A phenylalanine stands out from a helix of the Shewanella MafI family immunity protein, offering a nonpolar foothold beside a run of acidic side chains. This surface was the target for a nanobody. All structures and binding outcomes described here were computed, and none was measured experimentally.

Target sequence: MKAGFKVKNIDEQIRNLLASATCGLSDFDVKNASEFIDHNEFGVAFELICDQLYENESQISSELIADISRIAKLMQLEDNSWSFLKENVG

Starting nanobody: QVQLVESGGGLVQPGGRLRLSCAASGFTRPPYSMQWYRQSPGTERELVAAISLYRGITDYGDSVKGRFTISRDNAKTTVYLEMNSLKPEDTATYYCSARRSREQYWGRGTQVTVSS

Numbering runs sequentially along each chain, without an antibody scheme. The phenylalanine, target Phe28, initially lay against CDR1 and CDR2, while CDR3 faced target Glu47, Asp51 and Glu55. Each step edited the best design so far, called the reference. Throughout, edited residues belong to the binder and their contact partners to the target.

The first step combined Arg55→Gly, Ile57→Trp and Arg99→Leu. Arg55 had formed salt bridges with Glu35 and Asp38, Ile57 had rested on Phe28 and Lys31, and Arg99 had paired with Glu55. The substitutions enhanced predicted affinity, and the variant became the reference. Trp57 lay against Lys31 and Glu35, and binder Gly56 gained a backbone hydrogen bond to Glu35, perhaps because a neighbouring glycine let the loop settle.

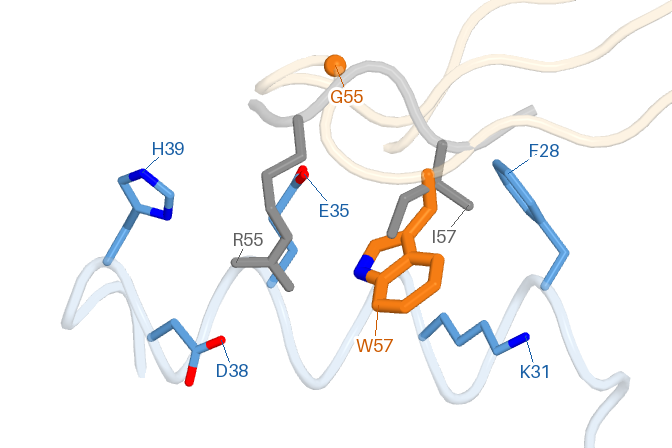
Ile57→Trp and Arg55→Gly near Phe28, Lys31, Glu35 and Asp38, with old side chains gray, new ones orange and target residues blue. Dashes in these pictures mark polar contacts in a single prediction; the text follows the consensus of the predictions, so the two can differ.

Arg29→Ala, Ser52→Asp and Arg102→Gly altered, respectively, a salt bridge to Glu47, a hydrogen bond to Glu35 and a salt bridge to Asp51. Benchmarked against the reference, the variant ranked far lower for predicted binding. No reliable pose emerged, but removing two positive charges and adding a negative one probably suited this acidic surface poorly.

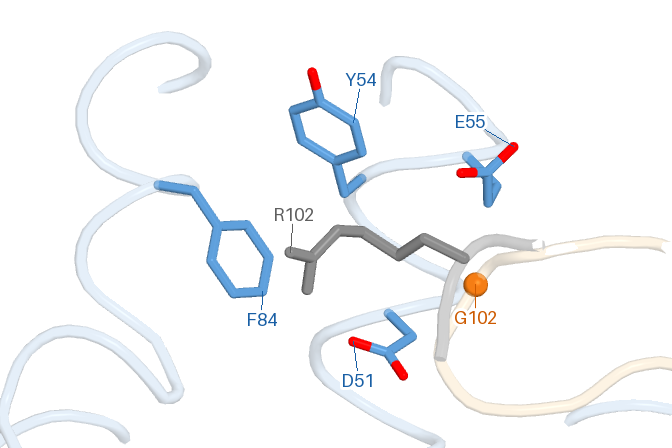
Arg102→Gly, overlaid on the reference pose, near target Asp51, Tyr54 and Phe84.

Next came Tyr32→Met, Trp57→Leu and Leu99→His. Tyr32, in CDR1, had lain across Val44, Glu47 and Leu48 while hydrogen bonding to Asn32 and Asp51; Leu99 had only grazed Gln52. Predicted affinity went down sharply. The binder could not be placed with confidence, possibly because methionine lacks tyrosine's ring and hydroxyl.

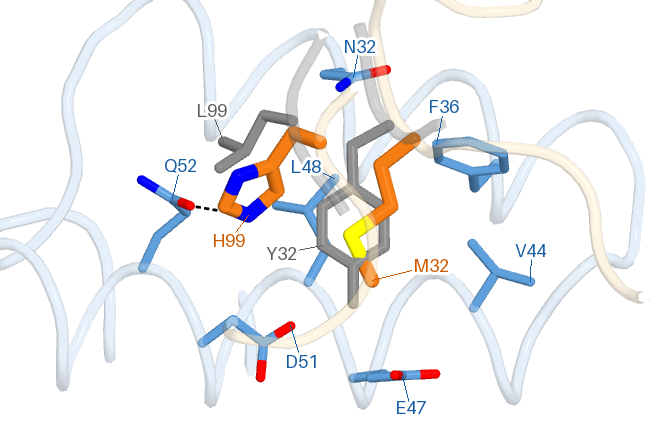
Tyr32→Met and Leu99→His near target Val44, Leu48, Asp51 and Gln52.

Ser33→Asn, Tyr54→Phe and Ser101→Arg involved all three loops. Ser33 had touched Phe28, binder Tyr54 had covered Glu35, Phe36 and His39, and Ser101 had brushed Asp51. Scoring suggested much poorer binding. Without a dependable pose, the contacts offered no explanation.

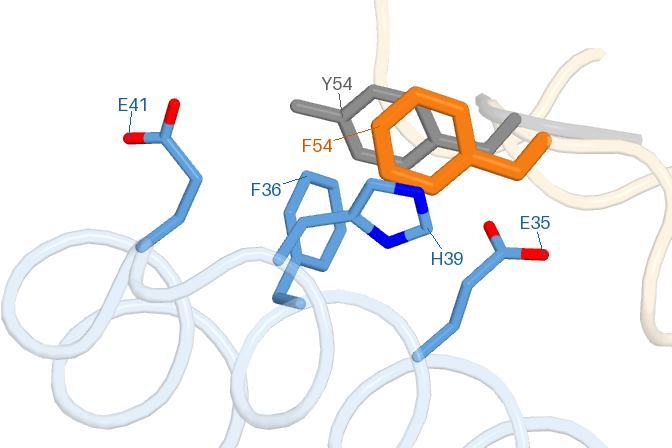
Binder Tyr54→Phe, overlaid on the reference pose, near target Glu35, Phe36 and His39.

Gly55→Arg and Trp57→Ile restored two starting residues beside Glu35 and Lys31, while Ser101→Phe enlarged the residue near Asp51. Judged against the reference, the modelled hold was far looser. Phe101 leaned on Glu47, but the Gly56 bond to Glu35 and the salt bridge from binder Arg102 to Asp51 disappeared. Those polar contacts may have outweighed the added packing.

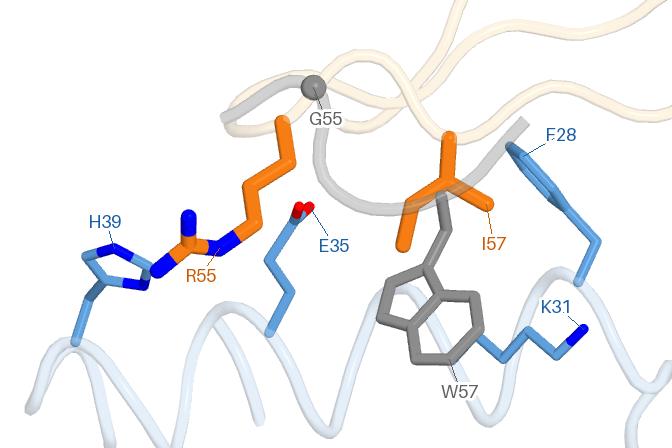
Trp57→Ile and Gly55→Arg near target Phe28, Lys31 and Glu35.

Tyr32→Val shortened the side chain spanning Val44 and Leu48, while Ser33→Ile and Ile51→Phe enlarged two residues bordering Phe28. The substitutions greatly reduced predicted affinity. The pose was uncertain; a gap at position 32 and crowding around Phe28 were both plausible causes.

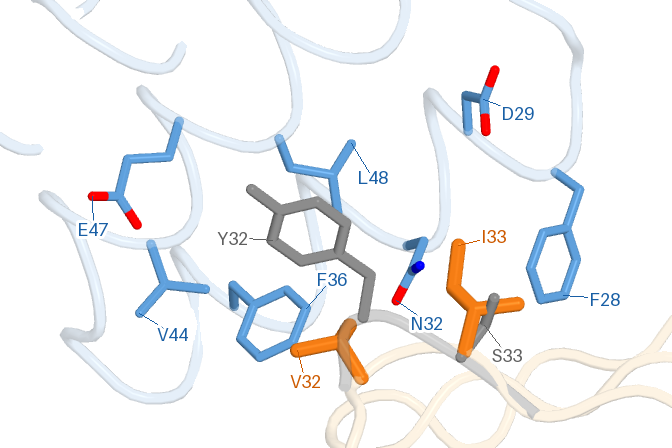
Tyr32→Val and Ser33→Ile, overlaid on the reference pose, near target Phe28, Val44 and Leu48.

Arg29→Lys, Pro31→Trp and Tyr54→Leu replaced a partner of Glu47, a proline skimming Phe36 and the ring beside His39. The variant ranked far below the reference for computed binding. The binder shifted, with Trp31 occupying the patch around Val44 and Leu48 as binder Tyr32 lost contacts with Asn32, Val44 and Glu47. Lys29 paired with Asp51, and Leu54 kept its predecessor's partners. The bulky tryptophan seemed to compete with Tyr32 for the same surface.

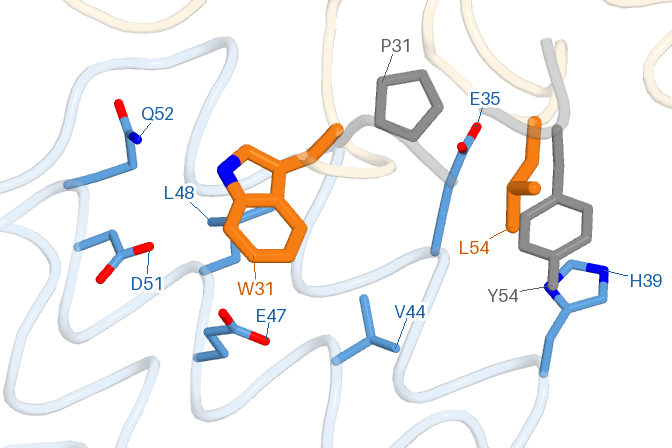
Binder Tyr54→Leu and Pro31→Trp near target Glu35, His39, Val44 and Leu48.

Gly55→Glu and Leu99→Tyr changed residues in light contact with Glu35 and Gln52, and Arg100→His changed a salt-bridge partner of Glu47. Predicted affinity fell steeply. Tyr99 settled against Gln52, but His100 made no lasting contact and Glu55 of the binder sat close to target Glu35. Charge repulsion and the missing salt bridge probably both contributed.

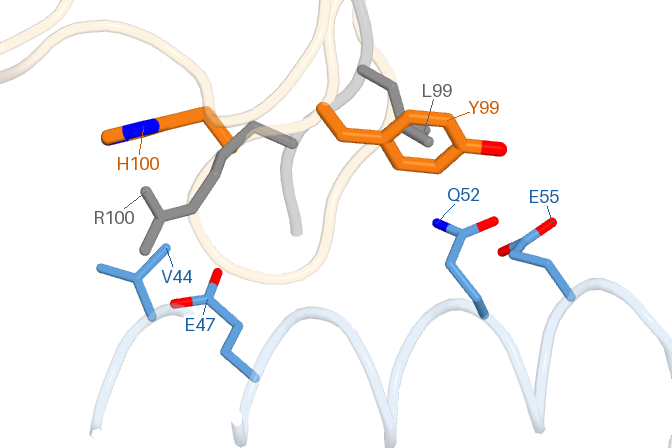
Leu99→Tyr and Arg100→His near target Glu47, Gln52 and Glu55.

Ser33→Ala, Trp57→Ile and Leu99→Arg followed. Ser33 had met Phe28, Trp57 had met Lys31 and Glu35, and Leu99 had scarcely reached Gln52. Scoring suggested better binding, and all three edits passed into the reference. Ala33 stayed against Phe28, Ile57 touched that ring as well as Lys31 and Glu35, and Arg99 recovered its salt bridge to Glu55, although binder Tyr54 lost its backbone bond to Glu35. Nonpolar cover for Phe28 and restored charge pairing were likely benefits, though no edit was isolated.

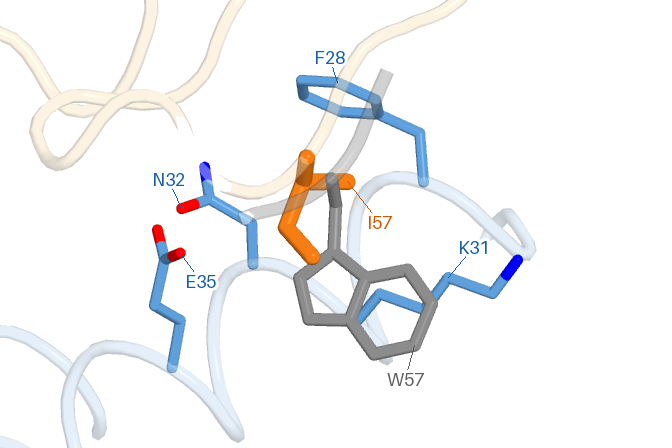
Trp57→Ile near target Phe28, Lys31 and Glu35.

Tyr32→Lys, Gly55→Leu and Arg99→His were applied to this new reference, in which Tyr32 also reached Phe36, Gly55 grazed Glu35 and Arg99 engaged Glu55. The predicted hold was much looser. No trustworthy pose was found. Lysine may have fitted the nonpolar patch badly, and histidine, mostly uncharged, would be a weak stand-in for arginine.

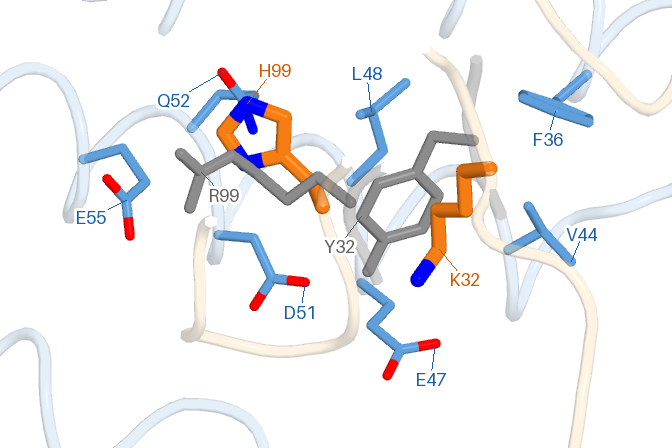
Tyr32→Lys and Arg99→His near target Phe36, Leu48, Asp51 and Glu55.

Tyr32→Ile, Gly55→Ile and Arg100→Lys changed residues facing Leu48, Glu35 and Glu47, respectively. The substitutions markedly reduced computed affinity and left the pose unresolved. Since charge was preserved, side-chain shape or hydrogen bonding was the likelier cause.

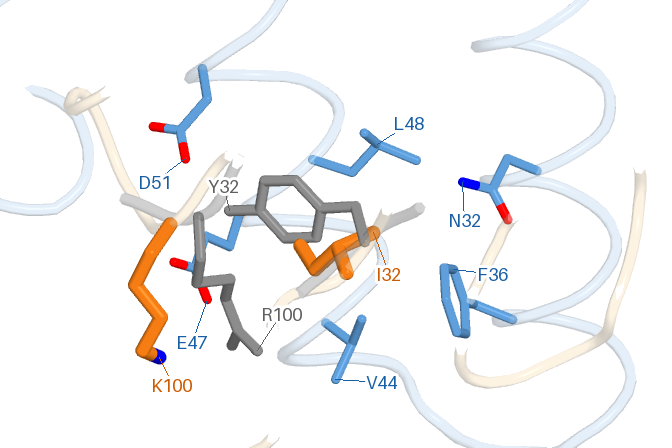
Tyr32→Ile and Arg100→Lys near target Val44, Glu47 and Leu48.

Tyr32→Val and Tyr54→Ser removed both binder rings touching Phe36, and Ile51→Pro altered a residue at the edge of Phe28. Against the reference, the variant ranked far lower for predicted binding. Its placement was unreliable, perhaps through lost aromatic packing or distortion of CDR2 by proline.

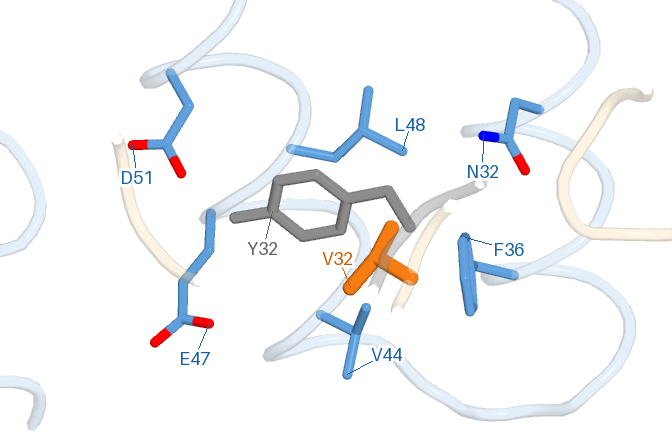
Tyr32→Val, overlaid on the reference pose, near target Phe36, Val44 and Leu48.

Gly55→Leu and Arg99→Lys, opposite Glu35 and Glu55, were joined by Arg102→Met. Arg102 had paired with Asp51 while lying against target Tyr54 and Phe84. Predicted affinity dropped substantially. Lys99 kept the salt bridge and Met102 the packing, but methionine could not pair by charge with Asp51. Leu55 touched Glu35 while the Gly56 backbone bond vanished. Either polar loss could have mattered.

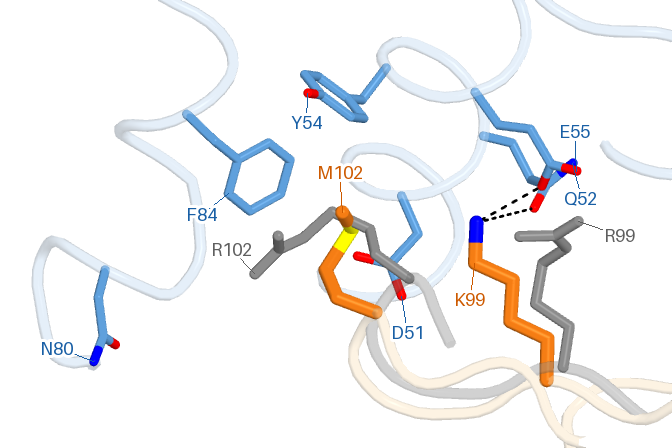
Arg102→Met and Arg99→Lys near target Asp51, Tyr54, Glu55 and Phe84.

Ala50→Pro, Gly56→Arg and Arg100→Tyr replaced partners of Phe28, Glu35 and Glu47, in that order. Scoring pointed to far poorer binding, and no convincing pose resulted. The first two edits may have strained the CDR2 backbone, while the third removed a complementary charge.

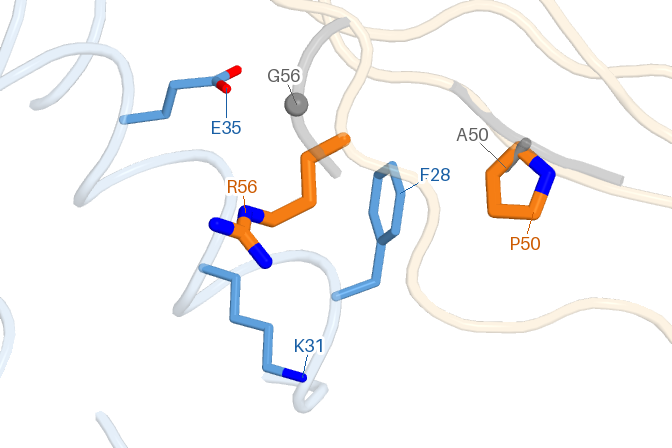
Gly56→Arg and Ala50→Pro, overlaid on the reference pose, near target Phe28, Lys31 and Glu35.

Ala33→Ser, Ser52→Ile and Arg102→Leu altered a contact with Phe28, a hydrogen bond to Glu35 and the salt bridge to Asp51. Judged against the reference, the modelled hold was far looser. Ser33 still met Phe28, and Ile52 and Leu102 packed broadly, yet neither kept its predecessor's side-chain polar bond, and Gly56 again released Glu35. Extra nonpolar contact apparently did not compensate.

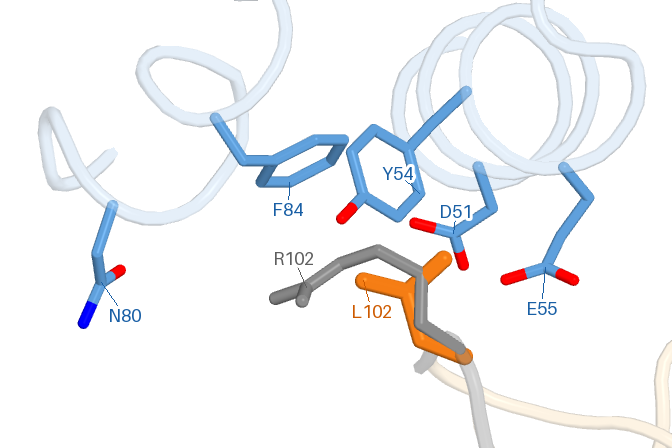
Arg102→Leu near target Asp51, Tyr54, Glu55 and Phe84.

Tyr32→Asn and Tyr54→Arg exchanged the rings on Phe36 for more polar groups, while Ala50→Tyr enlarged a residue against Phe28. The substitutions strongly reduced predicted affinity. With the pose in doubt, lost packing and crowding remained only possible explanations.

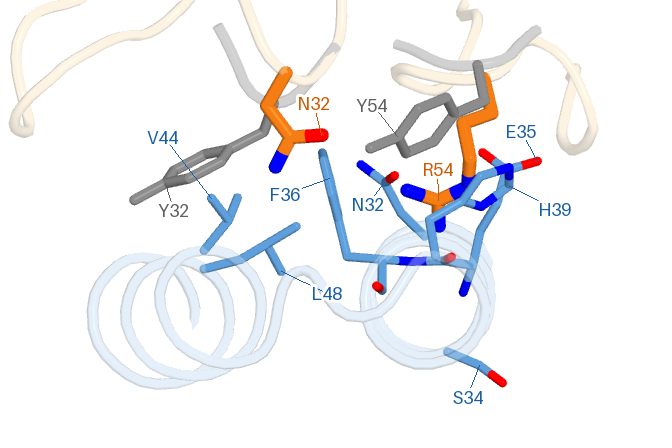
Binder Tyr32→Asn and Tyr54→Arg, overlaid on the reference pose, near target Glu35, Phe36 and Leu48.

Tyr32→Arg and Tyr54→Lys put positive charges at the same two positions over Phe36, and Ile57→Leu reshaped a contact with Phe28, Lys31 and Glu35. The variant ranked far below the reference for predicted binding and had no well-defined pose. Even on an acidic target, added positive charge seemed unable to replace aromatic packing.

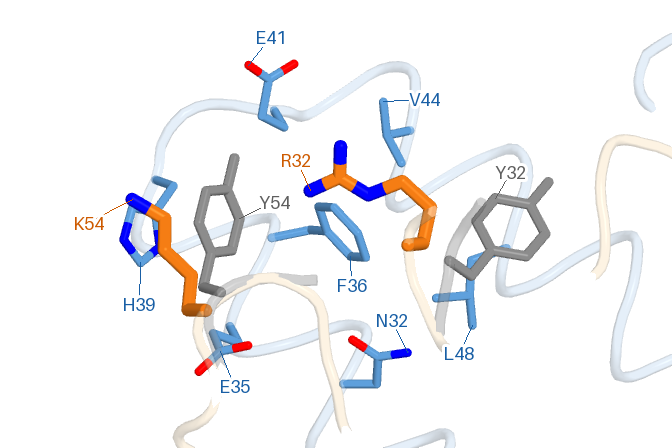
Binder Tyr32→Arg and Tyr54→Lys near target Glu35, Phe36, His39 and Leu48.

The best design overall came from the ninth step. It differed from the start only by Ser33→Ala and Arg55→Gly, yet ranked far higher for predicted binding, with a confidently modelled interface.

Final nanobody: QVQLVESGGGLVQPGGRLRLSCAASGFTRPPYAMQWYRQSPGTERELVAAISLYGGITDYGDSVKGRFTISRDNAKTTVYLEMNSLKPEDTATYYCSARRSREQYWGRGTQVTVSS

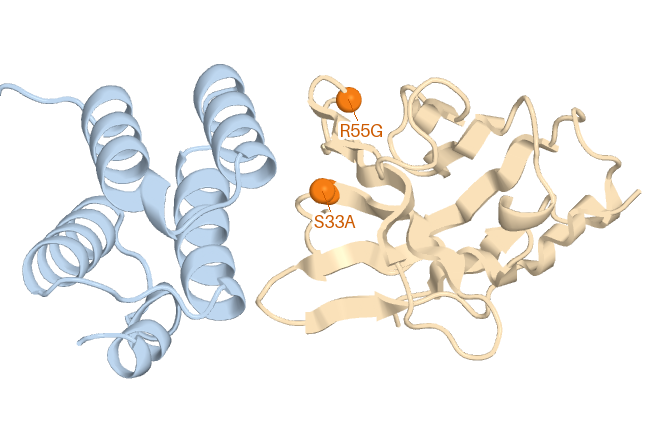
The final complex, with the target pale blue, the binder pale orange and the changes Ser33→Ala and Arg55→Gly as orange spheres.

Because edits came in groups, preferences at single positions remained inferences. The predictions favoured an aromatic centre on the binder, with Tyr32 spanning target Phe36, Val44 and Leu48 and bonding to Asp51, and Leu53 and Tyr54 adding cover for Phe36. Every variant lacking Tyr32 lost a reliable pose, although no other aromatic was tried there. Around target Phe28, they favoured compact nonpolar residues: Ala33, Ala50 and Ile57. Beside target Glu35, they favoured hydrogen bonds from Ser52 and the Gly56 backbone, with glycine at position 55. Along the acidic stretch they favoured arginines, with binder Arg29 and Arg100 meeting Glu47, Arg102 meeting Asp51 and Arg99 meeting Glu55. They disfavoured designs that added bulk at binder positions 31, 33, 50, 55 or 56, placed acidic residues near Glu35, or gave up the polar bonds to Glu35 and Asp51 for nonpolar packing.